The target is the hydrogenase maturation factor HypA from an unclassified Candidatus Omnitrophota bacterium, possibly just one domain of it: MHDIMFAGRIVDLLKDKIGKGAEQKHIVVNIALGPFTHVTAESLRSAFRILIEKESLENVVLNIQTNDVVIKCKKCGASEKIIKPVAVCPECGWGDFEIENAEEFVIQSIEIKEA

The starting design is a 91-residue minibinder: MSEIINLNERFPLKLKYSKPYELDGRKFLAMIFESLSDPDEDIAVIPRANPDGTNDWITLDVPKSATSITLNDDDTFTLSAGTVVKIEDIQ

The two are predicted to dock like this:
Amino acid sequence: MHDIMFAGRIVDLLKDKIGKGAEQKHIVVNIALGPFTHVTAESLRSAFRILIEKESLENVVLNIQTNDVVIKCKKCGASEKIIKPVAVCPECGWGDFEIENAEEFVIQSIEIKEA
Amino acid sequence: MSEIINLNERFPLKLKYSKPYELDGRKFLAMIFESLSDPDEDIAVIPRANPDGTNDWITLDVPKSATSITLNDDDTFTLSAGTVVKIEDIQ
Repeated sequence: MHDIMFAGRIVDLLKDKIGKGAEQKHIVVNIALGPFTHVTAESLRSAFRILIEKESLENVVLNIQTNDVVIKCKKCGASEKIIKPVAVCPECGWGDFEIENAEEFVIQSIEIKEA
Repeated sequence: MSEIINLNERFPLKLKYSKPYELDGRKFLAMIFESLSDPDEDIAVIPRANPDGTNDWITLDVPKSATSITLNDDDTFTLSAGTVVKIEDIQ
């Protein structure tokens, strides 16, 4: 299940980057979800909460945003941001295209703030 | 007082299949993305035309042996691995 896999990676990064004495601080993990994933913000938060039950990570908040994907027509260079079913290139219909920013999941940053 | 650790750890998808389908006079892409982080499964993205005239995608985990999608006449689709999925059951 991808939500458990992603949540597990977040926990591993937290243990690696901030595990020493961070319990007294506000920690925010900035995350982006792509449009083509099964993972929702709710499912990711639920998986994360399960994984931290036995960790000292209750002070961590997940800040989750959804990214667009960009389709670029190879023939005419037209680009479109999509979060819903298909934009076809108006110049060539179903021409060749590139897809940019097609990440399922991105762990962007960890913010550590004084409590 | 505050600190930002920039990671930008990415879990990329690679397009391995796309095919246009005409549904209700409109053109949509069906796609399969290779998950570079999942050794067992990839992601199929299948267009759906809703009765209210809106459109969305259905996403589902598929075996890596799935390399194509056929949309059948009965609101089902077939993966190249022979799996038939009924669109209304993917809610």

The binder's first two strands pair through backbone hydrogen bonds with the target's stretch from A102 to E114, while binder F11 reaches target F6 and R9 in a neighboring helix. The binder's next three strands cover target H2, F36, H38 and the loops around P85 and F97. All structures here are computed, and every effect on binding is a prediction from the modelled interface, not a measurement. Each mutation changes the binder, and each mutant is compared with the best design so far.

What does E9I do in the binder's second strand? The prediction is essentially unchanged. Glutamate forms a salt bridge with target R9. Isoleucine gives that up, leans against target L13 and keeps the backbone bond to I107, so the salt bridge appears replaceable.

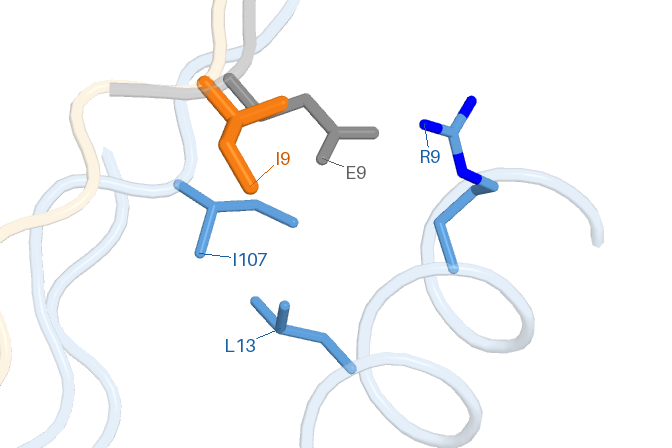
E9I near target R9, L13 and I107, with the old side chain gray, the new one orange and the target blue. Here and below, any dashes link polar atoms that lie close in one sampled model; the text goes by what most predictions agree on, which may be fewer bonds.

How do K27R, L29Q and F33L fare in the third strand? They come out level in the prediction. Arginine only skims the loop where lysine touched target V88. Glutamine loses target V86, keeps F97 and hydrogen-bonds to the G95 backbone, while the smaller L33 holds F36 but loses I99.

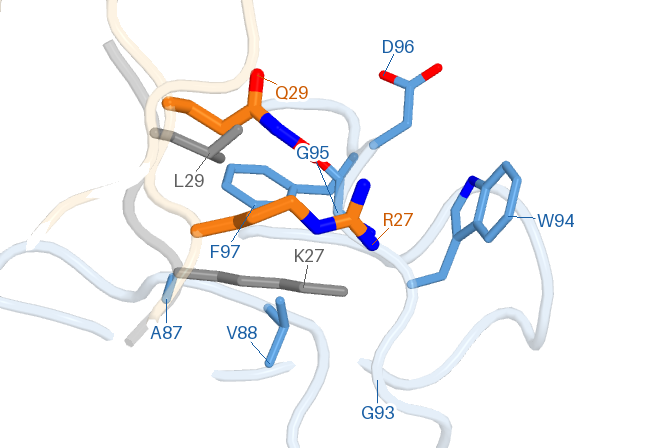
K27R and L29Q with target A87, V88 and G93 through F97.

What about the bulky aromatics of F33W, D38Y and V45W? Predicted binding stays about the same. W33 adds target A102, Y38 reaches M1 and M5, and W45 adds P85 and a hydrogen bond to the F36 backbone. Binder W57 meanwhile loses target F36, I82 and I83, so the extra bulk may simply redistribute contact.

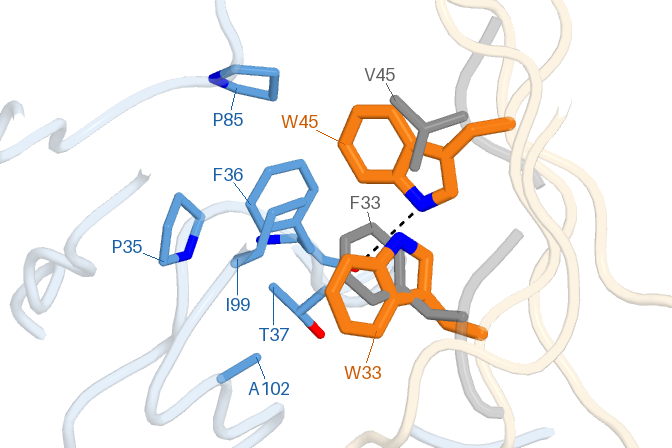
F33W and V45W among target F36, P85, I99 and A102.

What happens with S35D, W57Y and T59I? This mutant also ties in the prediction. D35 puts a negative charge near target E104, normally an unfavorable pairing. Y57 keeps only P85 from tryptophan's broad footprint, and I59 retains threonine's contacts with target F36 and H38.

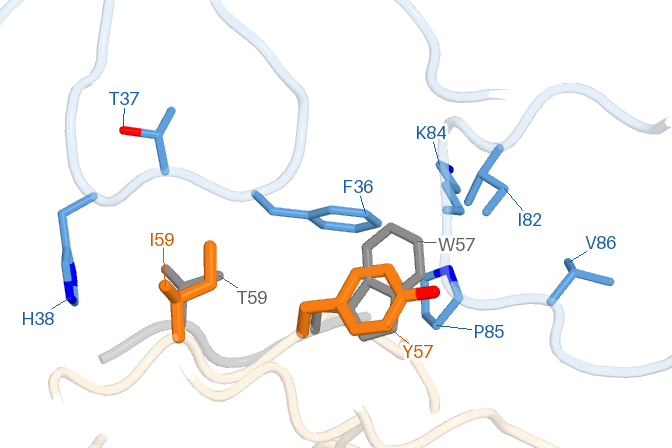
W57Y and T59I near target F36, H38, K84 and P85.

Does E3D, a shorter acid in the first strand, matter? The prediction hardly moves. Aspartate no longer rests against target I112, but the backbone hydrogen bond remains, and that may be what counts here.

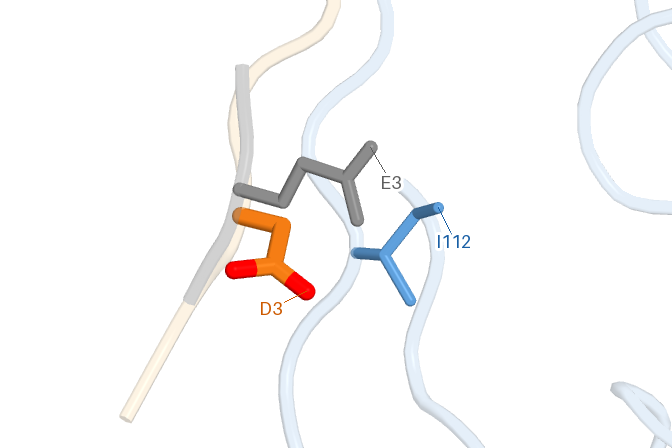
E3D beside target I112.

What does D61L do in the fifth strand? It comes out ahead in the prediction and is carried forward. Aspartate touches target H38 and has a backbone-mediated hydrogen bond with it. Leucine loses the bond but lies against both H2 and H38, suggesting that these histidine rings suit a nonpolar neighbor. Elsewhere, binder M31 gains target P85, while W57 loses F36, I82 and I83.

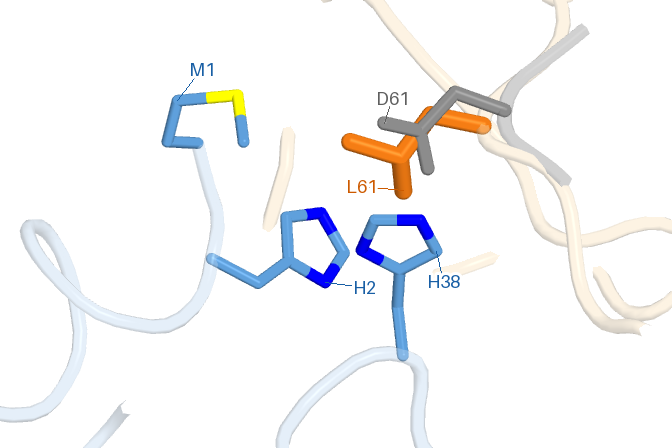
D61L with target M1, H2 and H38.

With L61 in place, how do P12K and F28E fare? They draw even in the prediction. Both positions are peripheral: 12 grazes target A102 and E103 before and after, and 28 shifts from brushing P85 to brushing A87. That probably leaves room for charges.

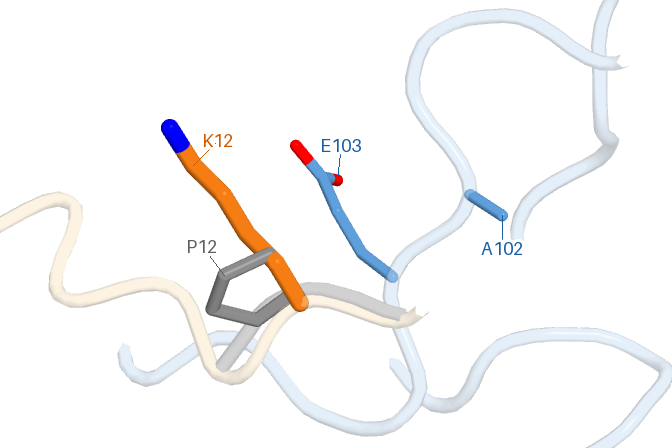
P12K beside target A102 and E103.

What does W57Y do alone? It makes no clear difference to predicted binding. Tyrosine gives up target K84, keeps P85, adds V86 and A87, and hydrogen-bonds to the V86 backbone. Either aromatic seems to suit this loop.

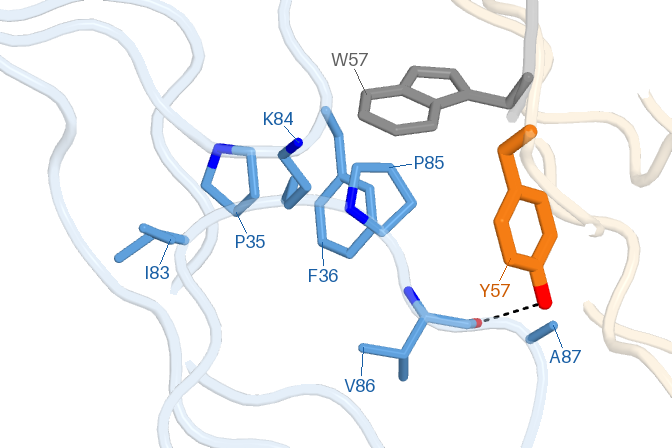
W57Y with target F36 and the stretch from I83 to A87.

How do L29W and M31F work in the third strand? The pair comes out behind in the prediction. Leucine 29 touches target A87 and F97 and has a backbone bond to P85. Tryptophan keeps only F97 of these and turns toward G95 and D96. F31 keeps target F36 but trades P85 for I99, which binder F33 loses. The larger rings may disturb the sheet's fit, though neither can be blamed individually.

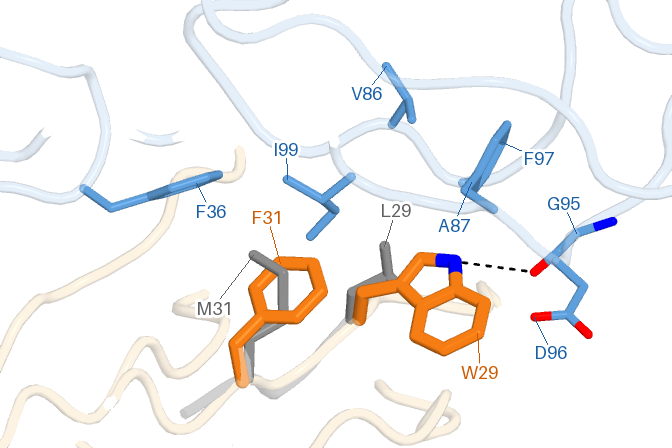
L29W and M31F among target F36, A87, G95, D96, F97 and I99.

What about K27M, which removes a positive charge? It falls behind in the prediction. Both side chains merely graze target A87, so the contacts offer little explanation. The charge may matter, since arginine was tolerated here alongside other mutations.

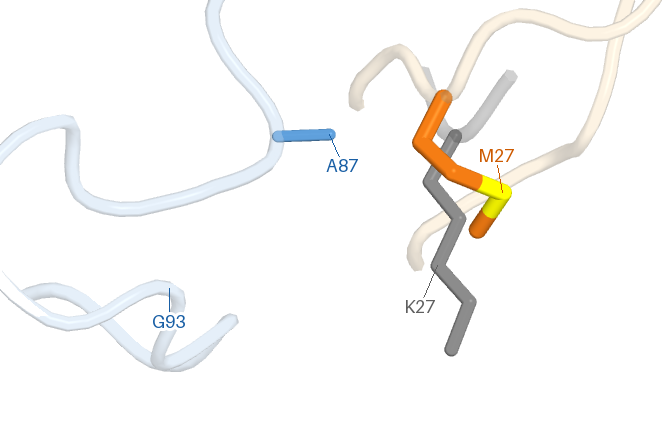
K27M near target A87 and G93.

What comes of L13W with T59H? This mutant trails the best design so far in the prediction. W13 keeps leucine's contacts with target A102 through E104 and adds F36 and T37, while H59 keeps H38 but loses F36. Crowding around F36 is one possible cause, but the two effects cannot be separated.

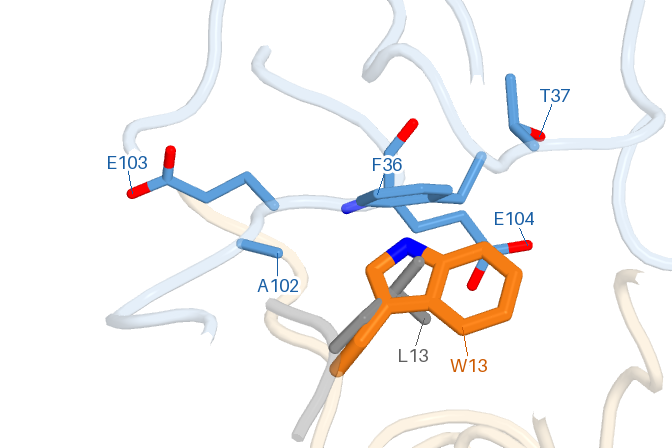
L13W with target F36, T37 and A102 through E104.

How does F11L fare in the second strand? It comes out far behind in the prediction. Phenylalanine spans target F6, R9, F105 and I107. Leucine keeps F6, F105 and the backbone bonds but loses R9 and I107, and binder E9 also loses its packing against target R9. A weaker hold on that helix is a plausible cause.

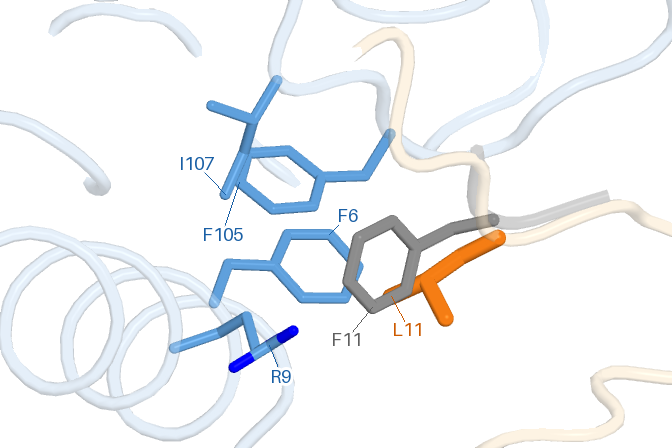
F11L among target F6, R9, F105 and I107.

What do E3Q, F28V and P47A do together? They move ahead in the prediction, and all three are kept. Q3 meets target I112 just as glutamate did, and V28 remains peripheral. In the fourth strand, proline touched only target P85, whereas alanine also meets V86 and A87. Nearby, binder A49 gains target V88 and N55 gains V86. Removing the rigid proline may let the sheet settle against this loop, though P47A is not tested alone.

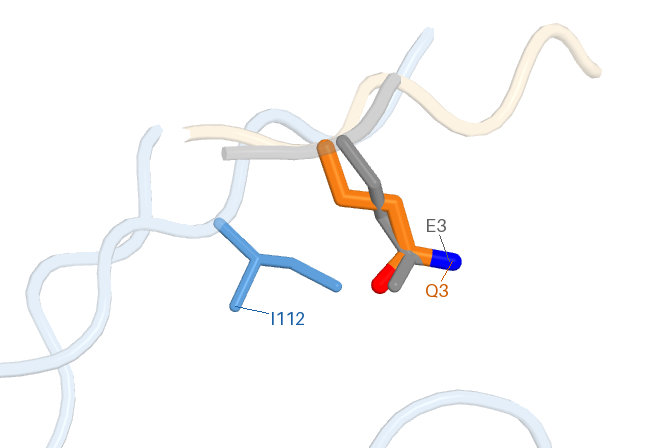
E3Q beside target I112.

Does W57Y behave differently in this new setting? It is again level in the prediction. Tyrosine touches target K84 and P85 just as tryptophan does, so the larger ring seems unnecessary.

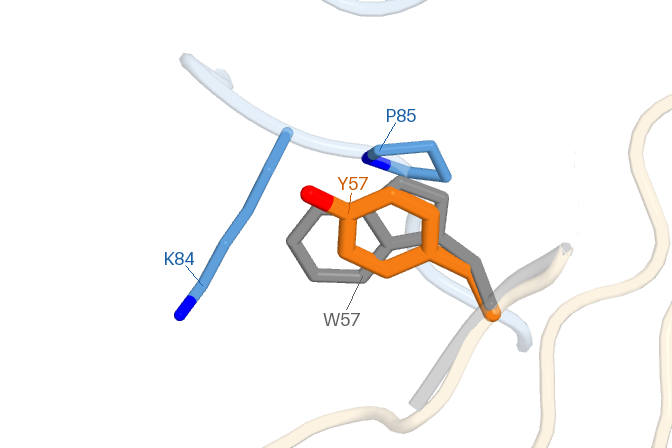
W57Y with target K84 and P85.

What happens with L7I, E9R and F11Q? The prediction shows little change. I7 adds target L13, K17, I107 and S109, while the new arginine loses the salt bridge to target R9. Q11 keeps target F6 and F105 and hydrogen-bonds to R9, which also gains a bond with binder S37. An aromatic at 11 is therefore not essential in this combination. Glutamine may preserve a link to R9 that leucine lacked, or I7 may compensate.

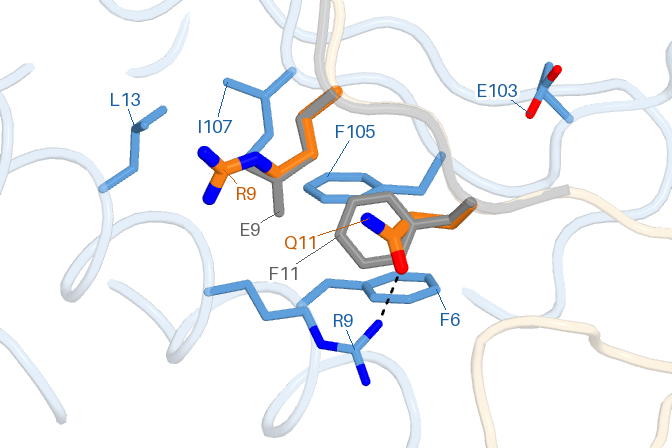
F11Q and E9R near target F6, R9, L13, F105 and I107.

What if Q3E restores the original glutamate? Predicted binding holds steady, and the contacts with target I112 are unchanged. This suggests that E3Q contributed little to the earlier gain.

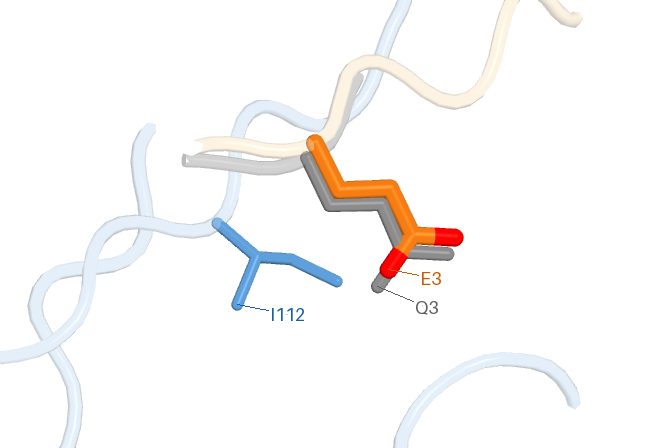
Q3E beside target I112.

How do the larger side chains of L7W and P12L fare? They come out neither ahead nor behind in the prediction. W7, in the loop after the first strand, swaps target I110 for L13, K17 and I107 while keeping its backbone bond to Q108. L12 now rests against target E103, but binder F11 loses I107.

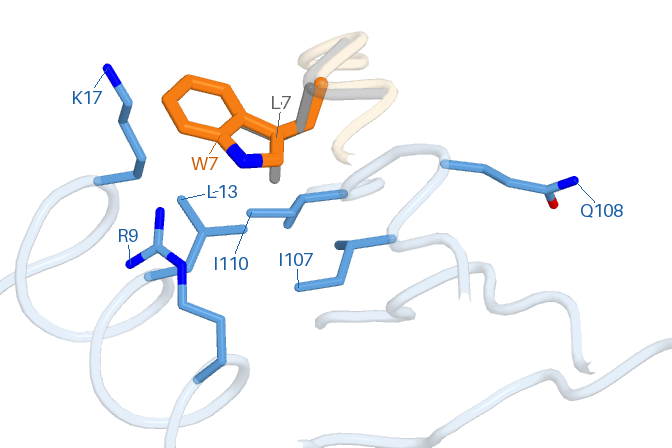
L7W with target R9, L13, K17, I107, Q108 and I110.

What about Q3L with V45I? The result is a tie in the prediction. L3 keeps the contacts with target I112, and I45 touches F36 and P85 as valine did. Binder M31 loses target F36 and A47 loses P85, with no apparent net cost.

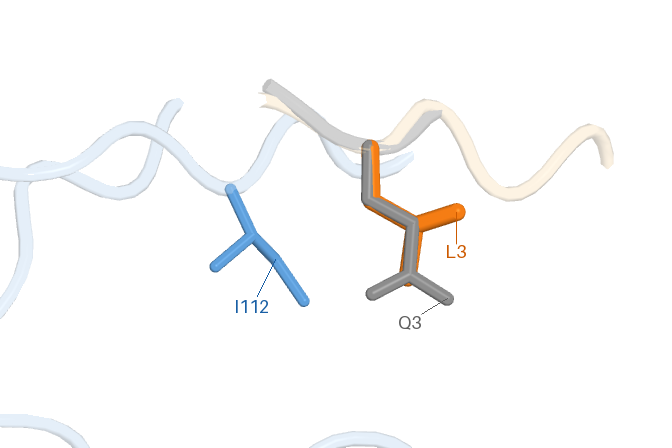
Q3L beside target I112.

What do R10Y and V28F do? They come out ahead in the prediction and are both kept. Tyrosine gives up arginine's salt bridge with target E103 but still lies against E103 and V106, and a flat ring may cover this strand surface well. The restored F28 only brushes target A87. Binder L7 also gains target K17 and S109, and M1 gains a backbone bond to E114. Y10 is the more direct candidate for the gain, but the two mutations are not separated.

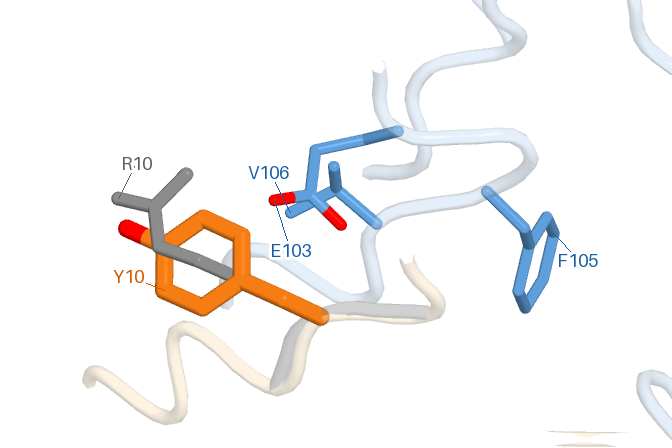
R10Y with target E103, F105 and V106.

That mutant is the best design overall. It carries E3Q, R10Y, P47A and D61L, and comes out far ahead of the start in the prediction, with a confidently modelled interface.

Its sequence is: MSQIINLNEYFPLKLKYSKPYELDGRKFLAMIFESLSDPDEDIAVIARANPDGTNDWITLLVPKSATSITLNDDDTFTLSAGTVVKIEDIQ

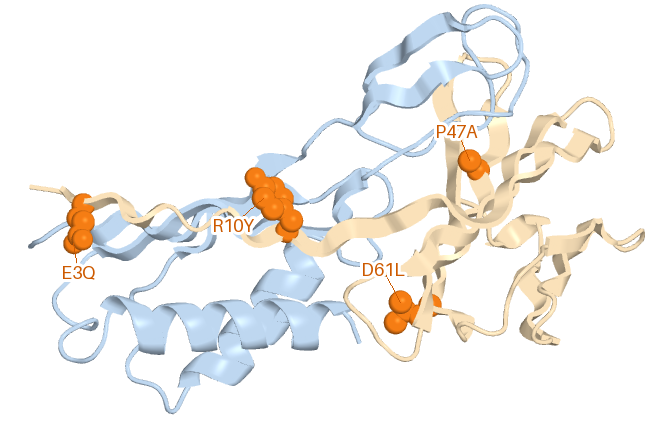
The final complex, with the target pale blue, the binder pale orange and side chains that differ from the start as orange spheres.

The predictions favor a binder that pairs its backbone with target A102 through E114 and covers the neighboring surface with well-fitted, mostly nonpolar side chains. Along the paired strands, phenylalanine at binder 11 links target F6, R9, F105 and I107, and glutamine is tolerated there only in the one combination tried. Tyrosine at 10, over target E103 and V106, belongs to a favored pair of mutations. Positions 3, 9 and 12 are permissive, and neither starting salt bridge appears essential.

Across the sheet, the best-isolated preference is leucine at binder 61, against target H2 and H38. Binder L13, M31, F33 and V45 surround target F36, and L29 covers F97. The target loop from K84 to V88 appears to suit a small alanine at 47 and either tryptophan or tyrosine at 57. The predictions argue most strongly against leucine at 11, and also against methionine at 27 and the pairs L29W with M31F and L13W with T59H. Added bulk alone is no reliable route to better predicted binding.